# Reading a nanobody interface on a polyketide cyclase family protein

The starting design is a nanobody that meets its target, a polyketide cyclase / dehydrase and lipid transport protein, with all three binding loops (CDRs).

Target sequence: MWTYEHSTDINASPARIWALFSDVPGWKHWNAGIEDIRMHGPFAVGTTFTMKPPGEDAFTSTLIEVVAQEVFTDETIIDGTRVVVTHRILPLAPDRAKVSYNTRITGPAAEDFGPMVTADFPDVLRALKRLAEQTTG

Starting nanobody: QVQLVETGGGLVQPGGSLKLSCAASGSTAYIAIMGWYRQAPGKQRELVATMRKFGGGSSEDSVKGRFTISRDNAKNTVYLQMNSLKPEDTAVYYCNAEKLLSKRKEYWGQGTQVTVSS

Predicted starting complex, target first:
């Protein structure tokens, strides 16, 4: 099993951060790792989404855990390797939260998949933080 | 698509050295392993050395101690330092890249000739 976690504090409410998480089509506007993304149903357990990284083949993930304003988890199975990413919002104050991305990978290519799928997490969380902290007018 | 461009081949005397370079361009984000293979006339292509993007490199037993693979991740480039060259090292050397998260898993360069001769 390969695991990795990256966290950042965000000066925004859990509800504000959740609005960004639950707007899956909007992820491409702040996550540079997404060229295109399509949600195949509601933001709920069992729904799949297909994501295309810039210049790479698309892959499909399944939502396996969704608890509003707290956590969502997706699962991706590629060539027998299982990648599970949990996105958690921990309230620190009414307008401040800690957001963590936790990755667990099992299967034959876990050691290679791990660094590749998580390498951009610091940048992704930094972009989420900047967007969530913006005054929208 | 990944494009692999090898450089550094040539003619060298026995006991000499060469450094091969393979630069990857295009969709390189999920290249997990790059490596060097060689093919001598009339022989099967054989693995020489591999380098994991997040890990170490290794050389095959037939060249261990003489050939060293290294990398520059910022340039998406791997190098093969070949020392103490012998006539049996004469071959076309091919760069190979293996990708994850892709329908096409393997990419090959066009090759660079290494000739070890008096």

Residues are numbered sequentially along each chain, without an antibody numbering scheme. The binder's Tyr30, Ala32, Phe54 and Leu100 gather around Met116 on a target helix, while its Leu101 rests on target Ile78 and Phe113. Binder Arg52, Lys99 and Lys105 form salt bridges with target Asp112, Glu56 and Asp79, respectively.

All structures and changes in binding here come from computation, not experiment. Each variant is made from, and compared with, the best design so far, called the reference. Edits always name binder residues.

## CDR1 and CDR3

Q: How does Tyr30Ile affect binding?

A: Predicted binding is much weaker. Tyr30 lies against target Pro53, Glu56 and Met116, whereas the isoleucine variant cannot be placed reliably. A shorter, branched side chain probably cannot cover the same surface as the ring.

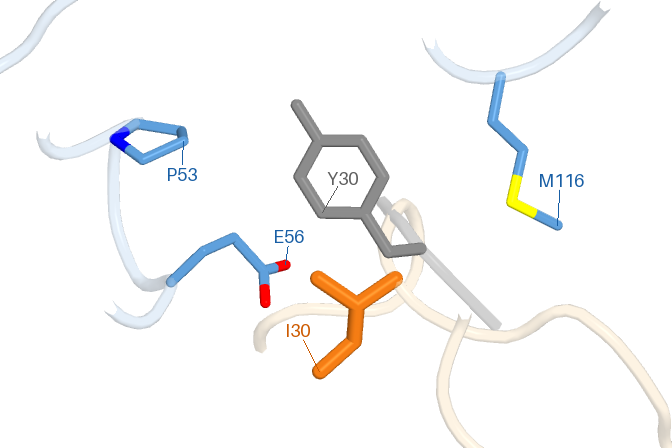
Tyr30Ile overlaid on the reference pose, with the old side chain gray, the new one orange, and target Pro53, Glu56 and Met116 blue. These views use one predicted model apiece and draw its polar contacts as dashes; the text counts only contacts that most of the models share.

Q: What follows from Arg104Trp?

A: The variant is predicted to bind more weakly. Arg104 has no consistent target partner, and the tryptophan variant has no dependable pose, so contacts do not explain the loss.

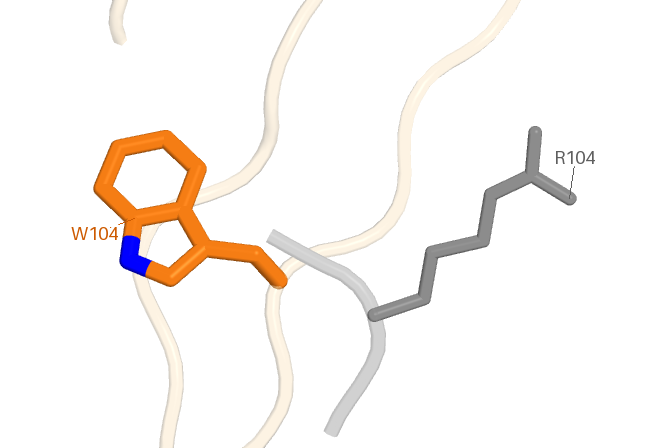
Arg104Trp, with no target residue near enough to be drawn.

Q: What about Tyr30Glu?

A: Predicted binding is far weaker, and the pose is uncertain. The edit removes the ring from target Pro53, Glu56 and Met116, and its negative charge may also repel Glu56.

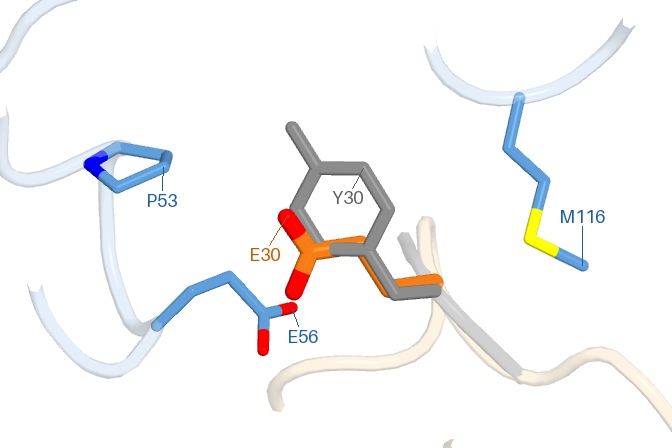
Tyr30Glu overlaid on the reference pose, beside target Pro53, Glu56 and Met116.

Q: What does Leu101Phe do?

A: Predicted binding is about the same, so leucine stays. Phenylalanine keeps the contacts with target Ile78 and Phe113 and also reaches Val117. This hydrophobic patch seems to accept a ring without rewarding it.

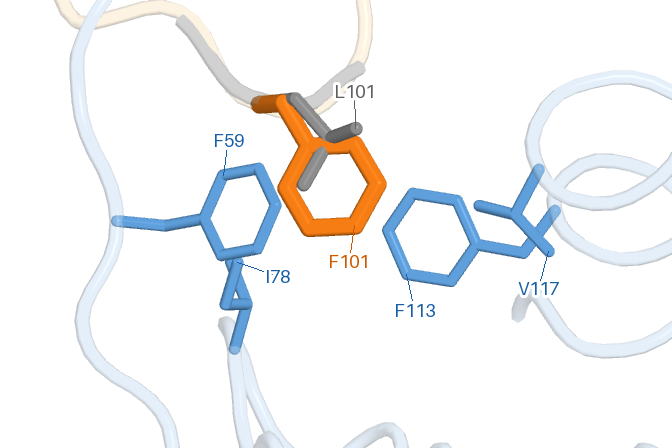
Leu101Phe among target Phe59, Ile78, Phe113 and Val117.

Q: How do Leu101Ile and Lys105Leu fare together?

A: The pair is predicted to bind more weakly, and its placement is unresolved. Isoleucine reshapes the side chain that meets target Ile78 and Phe113, while leucine cannot form Lys105's salt bridge with target Asp79. Either could be responsible.

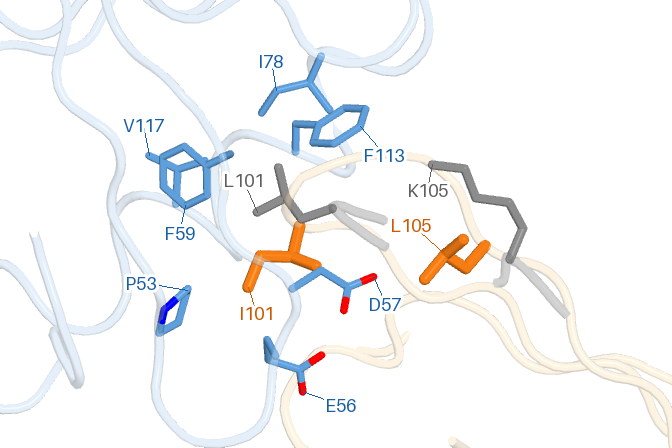
Leu101Ile and Lys105Leu, with target residues including Phe59, Ile78 and Phe113.

## Along the target helix

Q: What is the effect of Phe54Tyr?

A: Predicted binding is essentially unchanged, and phenylalanine remains. Both rings lie on target Pro115 and Met116, and the added hydroxyl gains no hydrogen bond to the target.

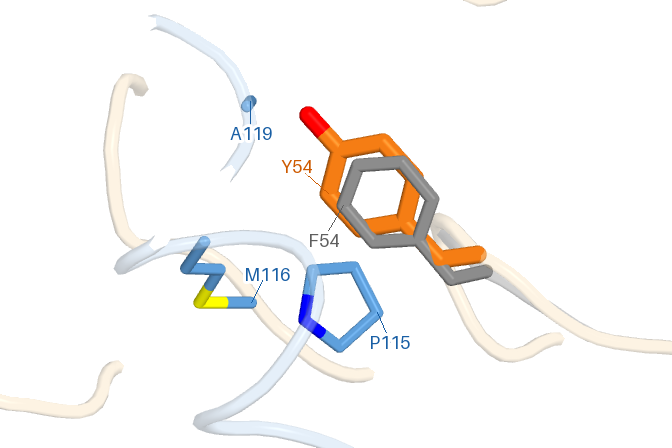
Phe54Tyr near target Pro115, Met116 and Ala119.

Q: What happens with Ala29Arg?

A: The variant is predicted to bind more tightly and becomes the reference. Arginine keeps alanine's backbone hydrogen bond to target Glu56, and adds a hydrogen bond to the backbone of target Met116 and a salt bridge with Asp120. Binder Leu101 also picks up target Phe59. The gain plausibly comes from a long, positive side chain reaching an acid that alanine cannot.

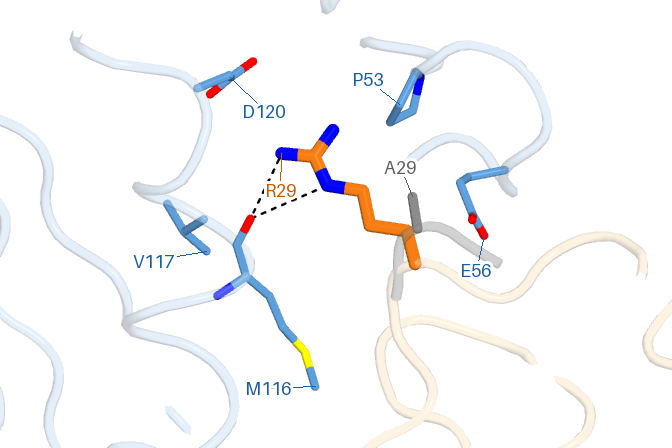
Ala29Arg with target Glu56, Met116 and Asp120.

## The target loop from Gly55 to Asp57

Q: How does Ser27Trp combined with Ser102Lys compare?

A: Predicted binding is much weaker, and no convincing pose emerges. In the reference, Ser27 hydrogen-bonds to the backbone of target Gly55, and Ser102 grazes target Asp57. Both replacements are larger and might crowd this loop, but their effects cannot be separated.

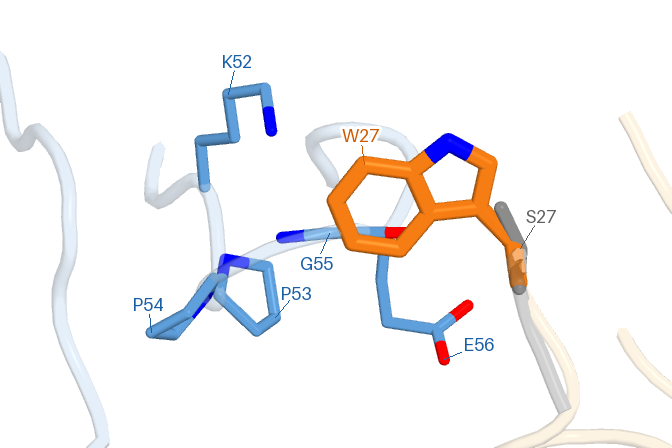
Ser27Trp overlaid on the reference pose, near target Pro54, Gly55 and Glu56.

Q: And Ser27Gly?

A: Predicted binding is stronger, and the edit is carried forward. Glycine gives up the hydrogen bond to target Gly55 and only brushes Gly55 and Glu56, but neighboring binder Thr28 gains a backbone hydrogen bond to Glu56. Glycine's flexibility may let CDR1 settle better against the loop.

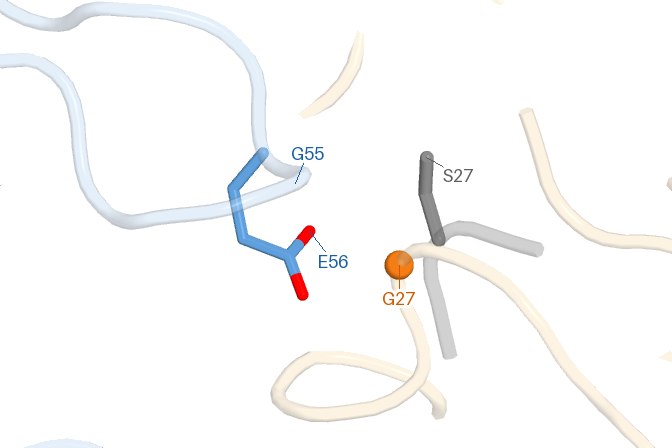
Ser27Gly beside target Gly55 and Glu56.

Q: What does Ser102Asp change?

A: This variant is predicted to bind more weakly. Where serine only skims target Asp57, aspartate presses against it, bringing like charges together. Repulsion probably outweighs an added contact between binder Leu100 and target Asp112.

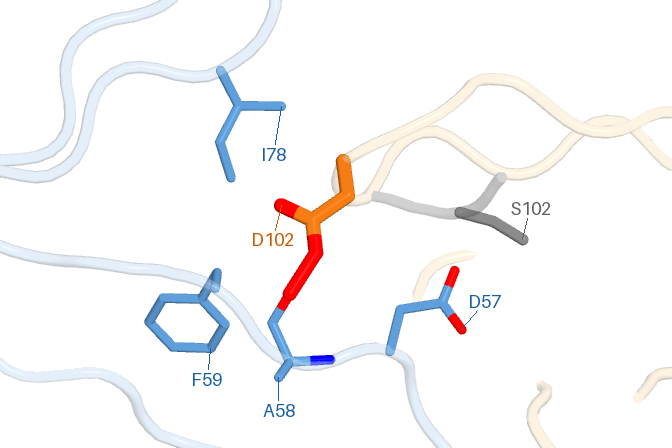
Ser102Asp near target Asp57, Ala58 and Phe59, with the reference binder overlaid on the variant's pose.

Q: What results from Gly27Tyr with Ser102Asn?

A: Predicted binding is far weaker. Both old residues make only glancing contact, whereas Tyr27 packs against target Pro54 and Gly55, and Asn102 hydrogen-bonds to the backbone of target Asp57 and Ala58. Binder Lys105 also gains a salt bridge with Asp57.

However, binder Thr28 and Arg29 lose their backbone hydrogen bonds to target Glu56, and binder Tyr30 loses a contact with target Phe113. The new contacts apparently cannot make up for a disturbed CDR1, though neither edit is isolated.

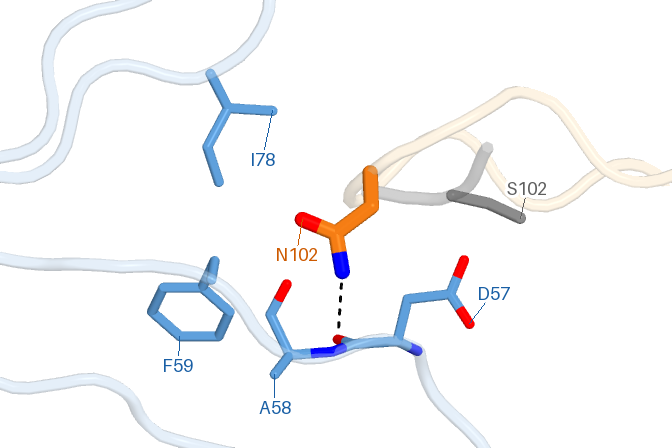
Ser102Asn with target Asp57, Ala58 and Phe59.

## Around target Asp112 and Met116

Q: How does the pairing of Phe54Trp and Leu100Ile perform?

A: It is predicted to bind much more weakly. Trp54 keeps target Pro115 but loses Met116, while Ile100 keeps target Phe113 and Met116 and trades Ala109 for Asp112. Binder Tyr30 also loses target Phe113, although binder Ser102 gains a hydrogen bond to target Asp57. Poorer hydrophobic packing along the helix is a plausible cause, and either edit could contribute.

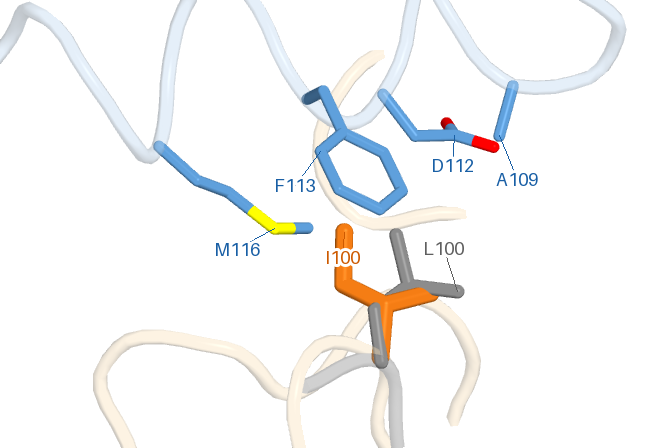
Leu100Ile among target Ala109, Asp112, Phe113 and Met116.

Q: What about Arg29Phe together with Leu101Asp?

A: Predicted binding is far weaker, with no trustworthy pose. Phenylalanine cannot reproduce Arg29's salt bridge to target Asp120, and aspartate puts a charge where Leu101 meets the nonpolar target residues Phe59 and Ile78. Both look like poor matches, but their shares are unknown.

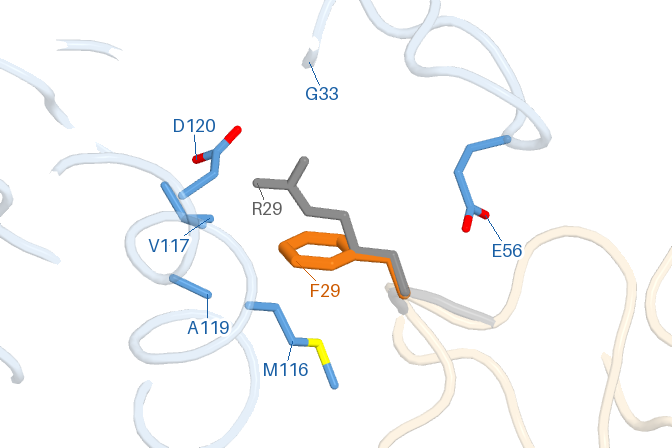
Arg29Phe overlaid on the reference pose, near target Glu56, Met116 and Asp120.

Q: What is the outcome of Ala32Pro?

A: The variant is predicted to bind far more weakly. Proline keeps alanine's contact with target Asp112 and adds Met116, while binder Lys103 loses a backbone hydrogen bond to target Asp57. These changes hardly explain so large a drop. Proline's rigid backbone and missing amide hydrogen may strain the binder.

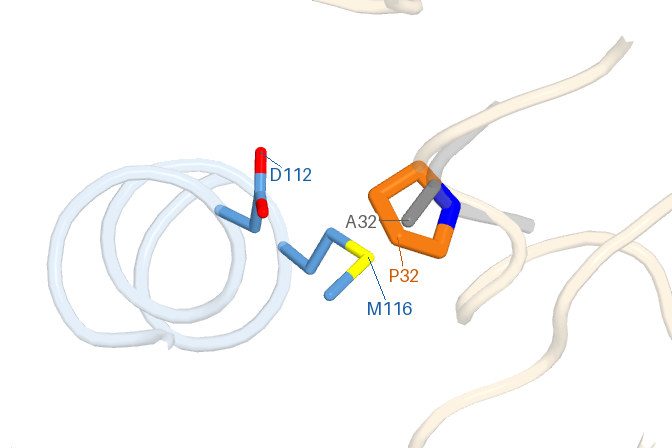
Ala32Pro beside target Asp112 and Met116.

Q: How does Ala32Tyr with Phe54Tyr turn out?

A: Predicted binding is weaker. Tyr32 touches target Asp112 as alanine does, Tyr54 keeps target Pro115 and Met116, and binder Leu101 regains target Phe113, so the contacts offer no clear cause. Phe54Tyr alone is neutral in the starting design, which tentatively points to the ring at position 32.

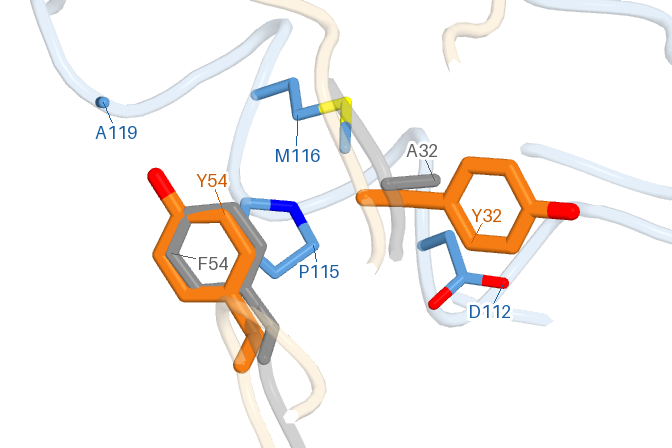
Ala32Tyr and Phe54Tyr with target Asp112, Pro115 and Met116.

Q: What comes of Ala32Lys plus Leu100Tyr?

A: This pair is predicted to bind more tightly, and both edits enter the reference. Tyr100 retains leucine's contacts with target Ala109, Phe113 and Met116, and adds packing and a hydrogen bond with Asp112. Lys32 touches Asp112 more lightly than alanine does and forms no salt bridge. Tyrosine's ring and hydroxyl suit a nonpolar patch edged by an acid, and lysine's charge may help at a distance, but neither edit can be credited alone.

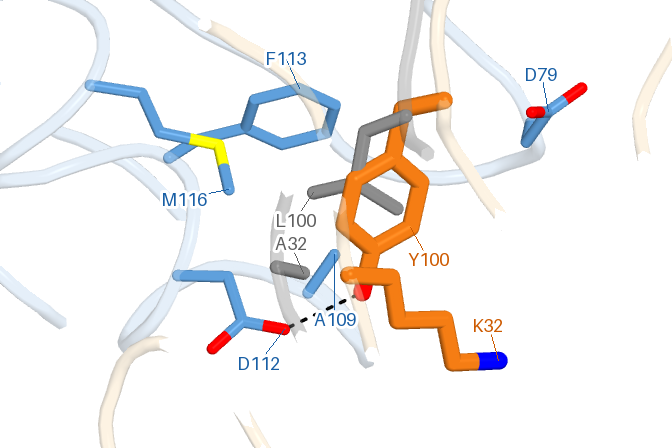
Ala32Lys and Leu100Tyr with target Ala109, Asp112, Phe113 and Met116.

Q: What does Lys53Arg do?

A: Predicted binding is much the same, so lysine stays. The positive charge is preserved, and neither side chain makes a lasting contact with the target.

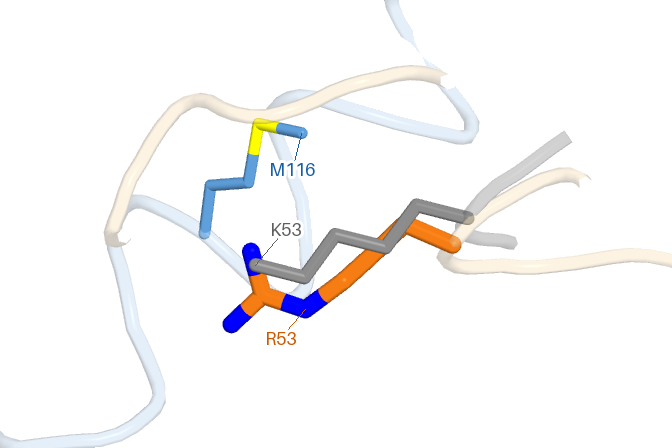
Lys53Arg near target Met116.

## The interface as a whole

The best design carries Ser27Gly, Ala29Arg, Ala32Lys and Leu100Tyr. It is predicted to bind much more tightly than the starting nanobody, and its interface is modelled with moderate confidence.

Its sequence: QVQLVETGGGLVQPGGSLKLSCAASGGTRYIKIMGWYRQAPGKQRELVATMRKFGGGSSEDSVKGRFTISRDNAKNTVYLQMNSLKPEDTAVYYCNAEKYLSKRKEYWGQGTQVTVSS

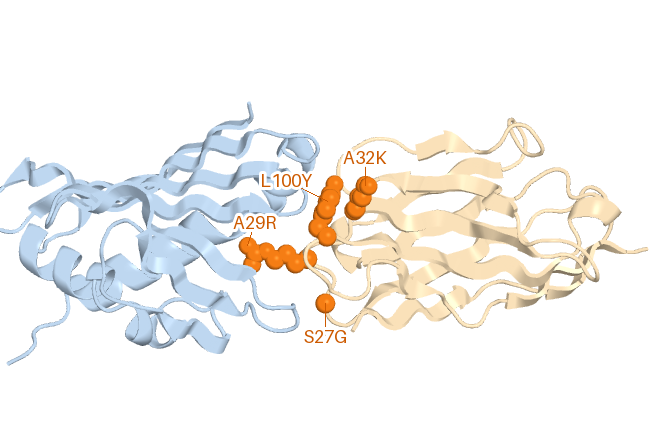
The final complex, with the target pale blue, the binder pale orange, and side chains that differ from the start as orange spheres.

The predictions favor a binder that covers the target's hydrophobic surface and complements the acids around it. On the nonpolar side, that means tyrosine at binder position 30 and phenylalanine or tyrosine at 54, both against target Met116, with leucine or phenylalanine at 101 against target Ile78. Tyrosine at 100, spanning target Asp112, Phe113 and Met116, is favored in combination with lysine at 32.

On the polar side, the predictions favor arginine at binder position 29 for target Asp120. Binder Lys99 and Lys105 pair with target Glu56 and Asp79, though neither is tested alone. Glycine at 27 appears to help the CDR1 backbone bond to target Glu56.

The edits to avoid are isoleucine or glutamate at binder position 30, proline at 32, aspartate at 102 and tryptophan at 104. Large rings at 27 and 32 and an acid at 101 are also suspect, although they appear only alongside other edits.